# Nanobody mutations against an Hsp20-family small heat shock protein from Thermoproteaceae

Target sequence: MSQDLIEEIRRTFDELSKAIQKTVEDVVRTTTSTVRKITVEQGINIKEQGDDAIIEIDMPGLEPGDISLFVSKEGDYVKAEGARGERKYSKKVFLPFKIEPSTVKASYKNGVLTLTAKKSKPQEIQIKVE

Starting nanobody (both chains numbered sequentially): QVQLQESGGGLEQAGDSLRLSCAASGLTSSGYFMGWFRQAPGKEREFVAYIAGRSGSTYYTNSVKGRFTISRDNAKNTVYLQMNSLKPEDTAVYYCARADDIPVPGNPNNYDYWGQGTQVTVSS

Predicted complex (target, then binder):
């Protein structure tokens, strides 16, 4: 078998490997972009800034007194409900990270409910070494 | 400044009913939110019930659902907690609390004003 044929086979595998890697990277990039686009289209925007989280939920046509806000005990979702006249909102927002429920603060302005919270740190359990 | 005054606490038998009142006085804004919390000896203060400002939506901790009812009389600037089917584990000091901004109902840090508390004791 000639050296030219061996190198052609190797080059073909290299090109296939690169194409597979590019395809995986494109799928990951497309999936991430699609999830973010769907979230914005539902009127929900989730931002992270270091240990801080900001969650914005579009709920136009309400007043602050029309809104009720809940946070799961584990901090993995928030729920906002509100109604005024024929407008009704029931939004349950699963978070891509956990927040500390005791740090949640909320405000409502210009039709948007804004939550701020600290992200939870992983829990550590001391393990005895024998 | 907003001041909250609880009343209606007392000694009851298991299975009895009791109504707590929370009267608000002072300069108040519209659209406020109200909650009831309780603290038994040696325990942390825990959430009991919540009523949203204008909507009147209510929420309860699981142990009191179906037994307790929170309500509001805006004309009297008063919030009530109707406690039915009392149990010994309901024994606690009951506090009313007010938030001017939207709270997470069970988060005491979201409430701006607190009453002094009223004792409820339920015997077997």
């Amino acid at each position: 078998m000639s050296q030219d044929l061996i190198e052609e086979i190797r080059r073909t595998f290299d090109e296939l490997s690169k194409a597979i890697q590019k395809t995986v990277e494109d799928v990951v990039r497309t999936t991430t972009s699609t999830v973010r686009k769907i979230t914005v289209e539902q009127g929900i925007n989730i931002k992270e800034q270091g240990d801080d989280a900001i969650i914005e939920i579009d709920m136009p046509g309400l007043e602050p007194g029309d809104i009720s806000l809940f946070v799961s005990k584990e901090g993995d979702y928030v729920k906002a409900e509100g109604a005024r006249g024929e407008r009704k909102y029931s939004k349950k927002v699963f978070l891509p990270f956990k927040i500390e429920p005791s740090t949640v603060k909320a405000s409502y302005k210009n039709g948007v409910l804004t939550l701020t919270a600290k992200k939870s740190k992983p829990q550590e359990i001391q393990i005895k070494v024998e | 400044q907003v001041q909250l005054q609880e009343s209606g606490g007392g000694l009851e038998q298991a299975g009895d009913s009791l109504r707590l009142s929370c009267a608000a006085s002072g300069l108040t804004s519209s659209g406020y939110f109200m909650g009831w919390f309780r603290q038994a000896p040696g325990k942390e203060r825990e959430f009991v019930a919540y009523i949203a400002g204008r909507s009147g939506s209510t929420y309860y901790t699981n142990s009191v659902k179906g037994r307790f009812t929170i309500s509001r009389d805006n004309a009297k600037n008063t919030v009530y907690l109707q406690m039915n089917s009392l149990k010994p584990e309901d024994t606690a000091v009951y506090y009313c609390a007010r938030a001017d901004d939207i709270p997470v109902p069970g988060n005491p840090n979201n409430y701006d004003y607190w009453g002094q508390g009223t004792q409820v004791t339920v015997s077997s």

All structures and effects here are computed predictions, not measurements.

## Step 1: N110Q

In the nanobody's CDR3, Asn110 hydrogen-bonds to the backbone of target Val104. What does a longer amide do?

Result: A large predicted loss against the parent (the best design so far), which is kept. No reliable pose emerges, so contacts cannot explain why.

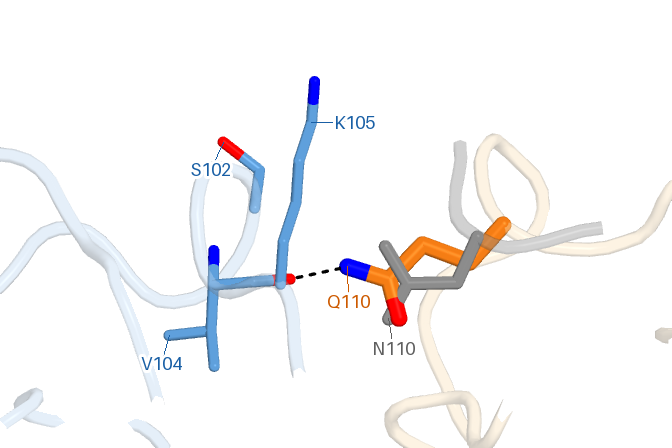
N110Q near target Ser102, Val104 and Lys105, with the old side chain gray, the new orange and target residues blue. These views use one predicted model apiece and draw its polar contacts as dashes; some don't hold up in repeat predictions, and the text doesn't count them.

## Step 2: F33H

Phe33 in CDR1 rests against target Pro64 and Gly65. How does a polar ring compare?

Result: F33H is predicted to stabilize the complex greatly and joins the parent. His33 keeps the Gly65 contact and hydrogen-bonds to the backbone of Pro64 and Ile67, probably satisfying polar groups that phenylalanine cannot. Nearby, binder Arg54 gains a salt bridge with target Asp66.

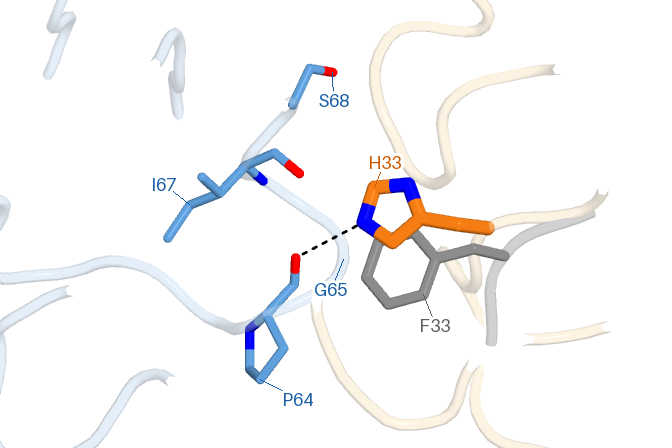
F33H beside target Pro64, Gly65, Ile67 and Ser68.

## Step 3: S29L + H33N

Ser29 in CDR1 has no lasting target contact, while His33 bonds to the target backbone. Can leucine and asparagine replace them?

Result: The pair brings a large predicted loss. Leu29 makes no stable contact, and Asn33 only grazes target Pro64, Gly65 and Ile67. Asparagine's shorter reach is a plausible cause, though the mutations are not separated.

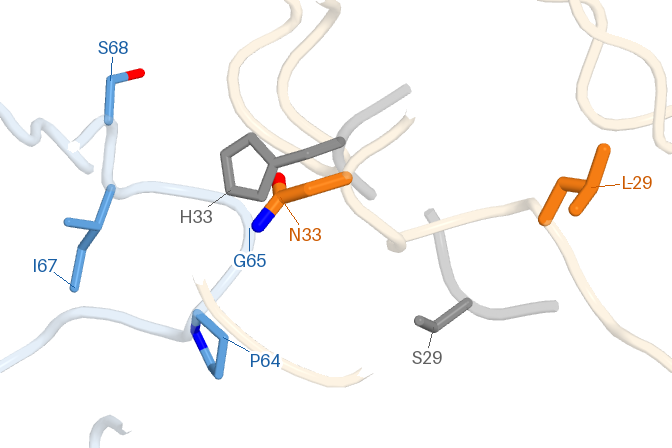
H33N + S29L, with target Pro64, Gly65, Ile67 and Ser68.

## Step 4: P105V

Pro105 in CDR3 lies against target Phe70. What changes with valine?

Result: A clear predicted gain, carried forward. Val105 still meets Phe70 and adds a backbone-to-backbone hydrogen bond with target Leu69. Valine has the backbone NH that proline lacks, likely allowing it to pair with this strand. Binder Tyr50 also gains a hydrogen bond to target Ser68.

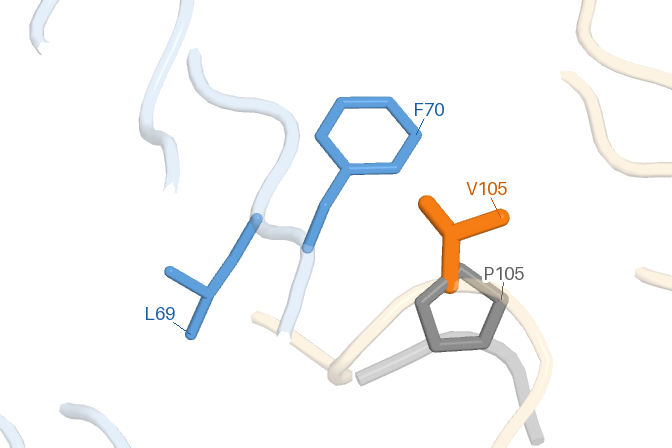
P105V beside target Leu69 and Phe70.

## Step 5: R54K

Arg54 in CDR2 forms salt bridges with target Glu63 and Asp66 and a backbone bond with Gly65, but sits near positive Arg84. Can lysine stand in?

Result: Predicted stability is about the same, so Arg54 stays. Lys54 retains the Glu63 bridge and Gly65 bond, suggesting that the Asp66 bridge is dispensable.

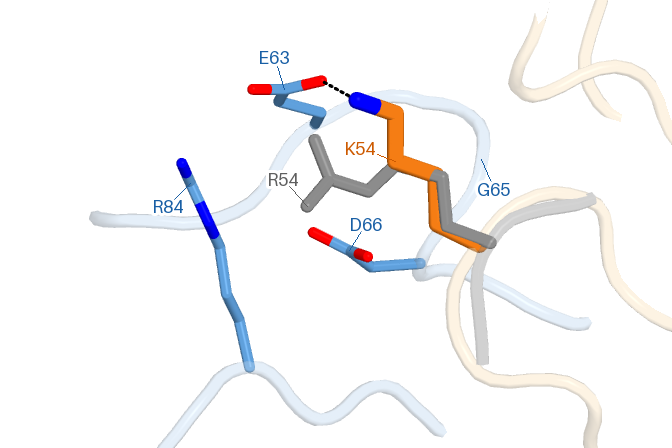
R54K among target Glu63, Gly65, Asp66 and Arg84.

## Step 6: H33D + N109K

His33 bonds to the backbone of target Pro64 and Ile67, and CDR3's Asn109 to that of Ser102. What if both become charged?

Result: This is predicted to destabilize the complex severely, leaving no dependable pose. Charged aspartate cannot donate hydrogen bonds as histidine can, which may matter, but Lys109 could also contribute.

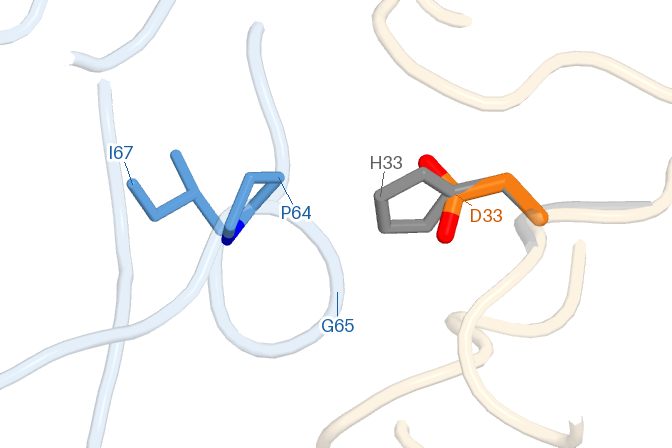
H33D laid onto the parent's pose, with target Pro64, Gly65 and Ile67.

## Step 7: N107Y

Asn107 in CDR3 hydrogen-bonds to the backbone of target Pro101. Does an aromatic ring suit this spot?

Result: The prediction hardly moves, and the parent stands. Tyr107 leans on Pro101, perhaps making up for the lost bond through packing.

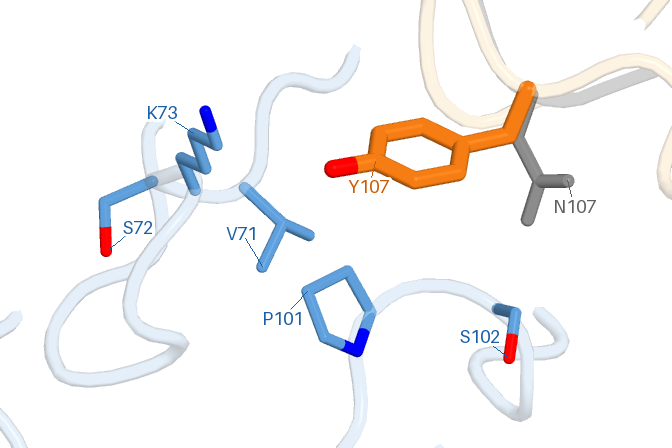
N107Y, with the parent laid onto the new pose, near target Val71, Ser72, Lys73, Pro101 and Ser102.

## Step 8: N109P

Asn109 bonds to the backbone of target Ser102. How does rigid proline fare?

Result: There is no appreciable predicted change, and Asn109 stays. Pro109 only brushes Ser102, so the bond seems to contribute little.

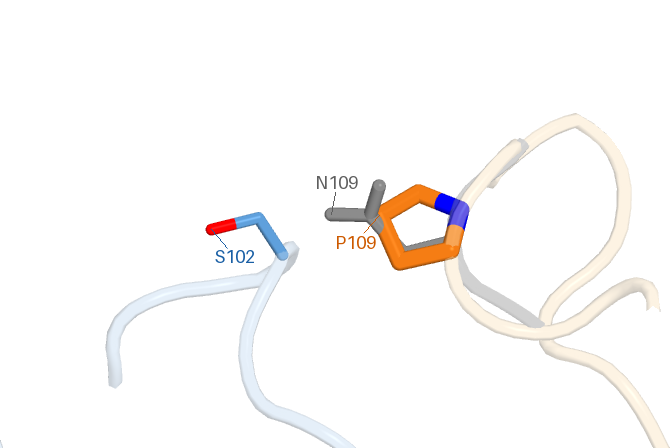
N109P beside target Ser102.

## Step 9: I102R

The binder's Ile102, in CDR3, nestles against target Pro64 and Ile67. What happens with arginine?

Result: A large predicted loss follows, with no trustworthy pose. A long, charged side chain probably fits poorly against this hydrophobic patch.

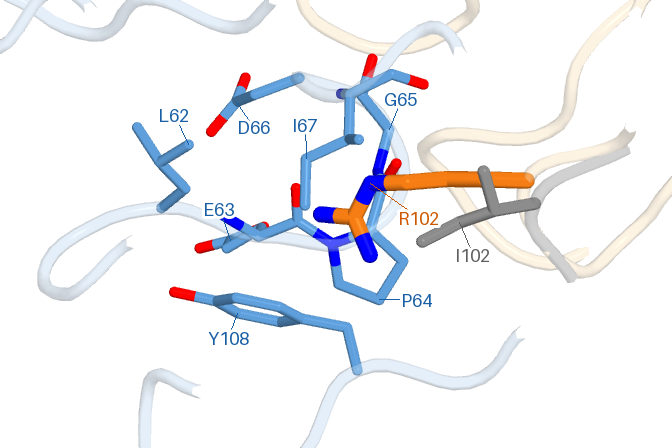
I102R laid onto the parent's pose, with target Leu62 through Ile67 and Tyr108.

## Step 10: S29L + S55N

Ser29 has no lasting target contact, and Ser55 in CDR2 just skims target Gly65. What do leucine and asparagine do here?

Result: Together they are predicted to stabilize the complex, and both enter the parent. Asn55 hydrogen-bonds to the backbone of target Asp66, while Leu29 still lacks a stable contact. The new bond is the likelier explanation, but neither mutation is tested alone.

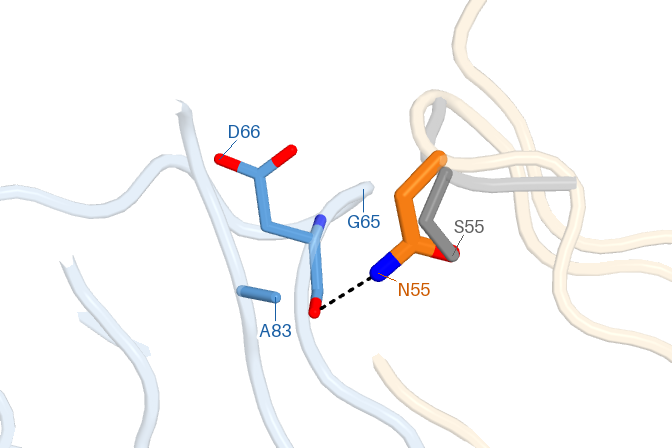
S55N near target Gly65, Asp66 and Ala83.

## Step 11: N107I

In this parent, Asn107 bonds to the backbone of target Ser102. Can a branched hydrophobic residue serve?

Result: Predicted stability holds level, and Asn107 is retained. Ile107 lies against Pro101 and Ser102. As with tyrosine, packing appears to serve about as well as a hydrogen bond.

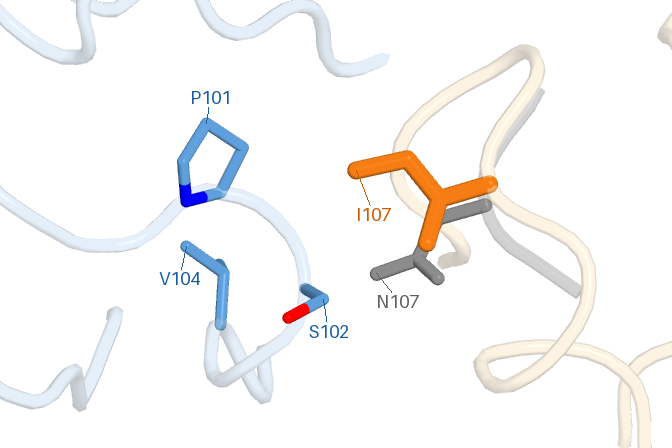
N107I beside target Pro101, Ser102 and Val104.

## Step 12: N109G

Asn109 still bonds to the backbone of target Ser102. What if its side chain is removed?

Result: The change is predicted to be neutral and is not adopted. Gly109 makes no lasting contact, again suggesting a minor role for this position. Elsewhere, binder Asn55 and Tyr59 pick up contacts with target Ala83 and Ser68, respectively.

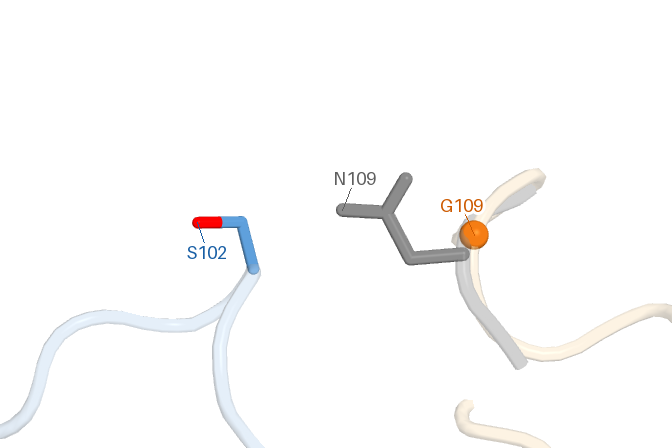
N109G beside target Ser102.

## Step 13: G53H + N110R

Gly53 in CDR2 pairs backbone to backbone with target Gly65, and Asn110 bonds to the backbone of target Val104. How do two larger residues compare?

Result: The pair is predicted to destabilize the complex markedly. His53 contacts and hydrogen-bonds to Gly65, but the backbone pairing is gone. Arg110 bonds to the backbone of target Ser102 and Val104 while bringing positive charge near target Lys105. Either the lost pairing or charge repulsion could be responsible.

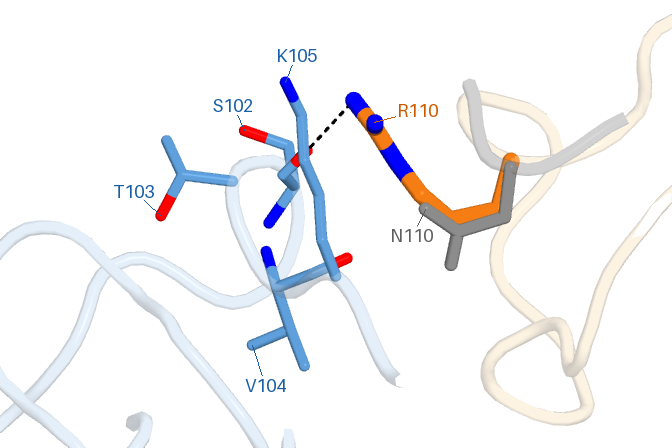
N110R near target Ser102, Thr103, Val104 and Lys105.

## Step 14: Y59W

Tyr59 in CDR2 sits against target Phe70 and hydrogen-bonds to Glu81. What does a larger ring offer?

Result: Neither a predicted gain nor a loss, so Tyr59 stays. Trp59 keeps the Phe70 contact without the Glu81 bond, hinting that aromatic packing matters more than the hydroxyl.

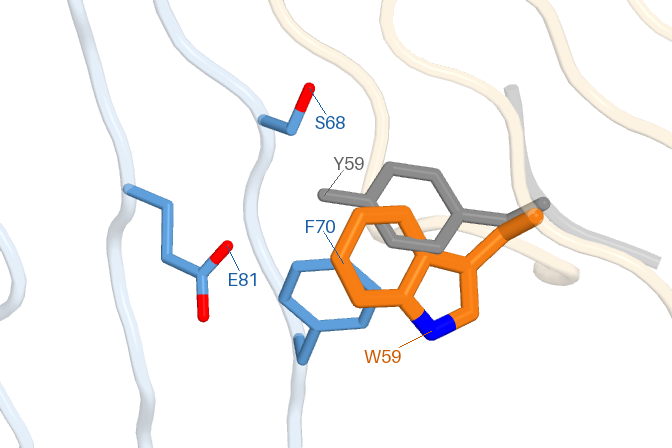
Y59W with target Ser68, Phe70 and Glu81.

## Step 15: R54A

Arg54 bridges target Glu63 and Asp66, near Arg84, and pairs with the Gly65 backbone. How does small, uncharged alanine compare?

Result: The modelled complex is about as stable, and the parent is kept. Ala54 loses both salt bridges but preserves the Gly65 bond, as lysine did. The bridges may add little, or relief of repulsion from Arg84 may offset their loss.

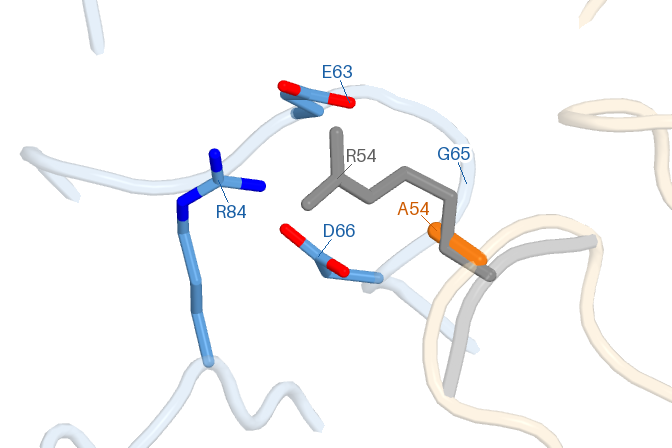
R54A among target Glu63, Gly65, Asp66 and Arg84.

## Step 16: S57A + N110Q

Ser57 in CDR2 lightly touches target Ser68, and Asn110 bonds to the backbone of target Val104. What do alanine and glutamine do in this parent?

Result: The predicted effect is negligible, and neither is adopted. Ala57 remains marginal, and Gln110 keeps the Val104 bond. Unlike in step 1, glutamine is tolerated, perhaps because the adopted mutations now secure the pose, although S57A may play a part.

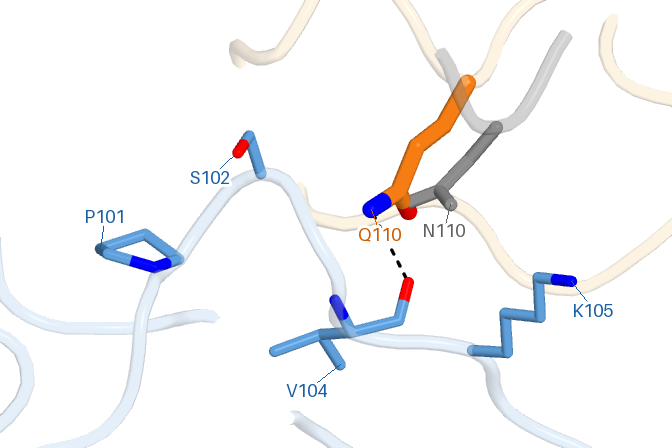
N110Q with target Pro101, Ser102, Val104 and Lys105.

## Step 17: V104D + V105I

The binder's Val104 packs against target Leu69, Phe70, Val71 and Val104. Its neighbour Val105 pairs with the Leu69 backbone and touches Phe70. Can aspartate and isoleucine take their places?

Result: The predicted loss is large, and no credible pose is found. Burying aspartate among hydrophobic residues is the likelier problem, though the bulkier Ile105 cannot be ruled out.

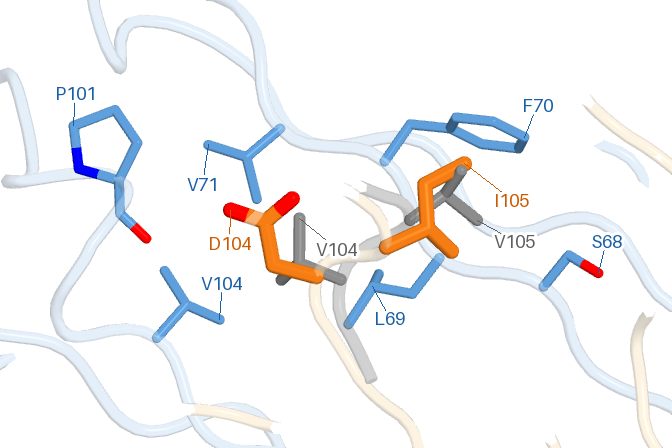
V104D + V105I laid onto the parent's pose, with target Ser68, Leu69, Phe70, Val71, Pro101 and Val104.

## The final design

The best design comes from step 10 and carries S29L + F33H + S55N + P105V. Its modelled interface is confident, and it is predicted to form a much more stable complex than the starting nanobody.

Final sequence: QVQLQESGGGLEQAGDSLRLSCAASGLTLSGYHMGWFRQAPGKEREFVAYIAGRNGSTYYTNSVKGRFTISRDNAKNTVYLQMNSLKPEDTAVYYCARADDIPVVGNPNNYDYWGQGTQVTVSS

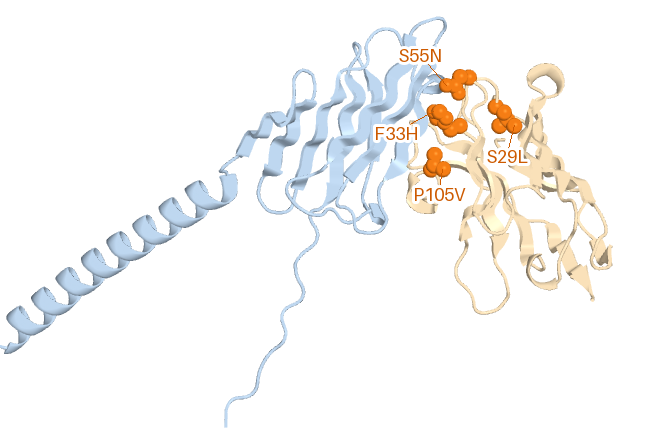
The final complex, with the target pale blue, the binder pale orange and side chains that differ from the start as orange spheres.

## What this target wants

The predictions favor hydrogen bonds to the target's backbone from Pro64 to Leu69. On the binder, that means histidine at 33, for the largest gain, and a residue with a backbone NH, such as valine, at 105. They also support Asn55, adopted together with Leu29, and keeping Gly53 paired with target Gly65.

For packing, they favor compact hydrophobic residues at binder positions 102 and 104, covering target Pro64, Ile67, Leu69 through Val71, and Val104. An aromatic residue at 59 suits target Phe70, and Tyr50 adds a bond to target Ser68.

Binder positions 54, 107 and 109 accept varied side chains with little predicted change, while 110 is safest as asparagine. The clearest thing to avoid is arginine at 102. Aspartate at 104, aspartate or asparagine at 33, histidine at 53, lysine at 109 and arginine at 110 are also suspect, though each appears only in a losing pair.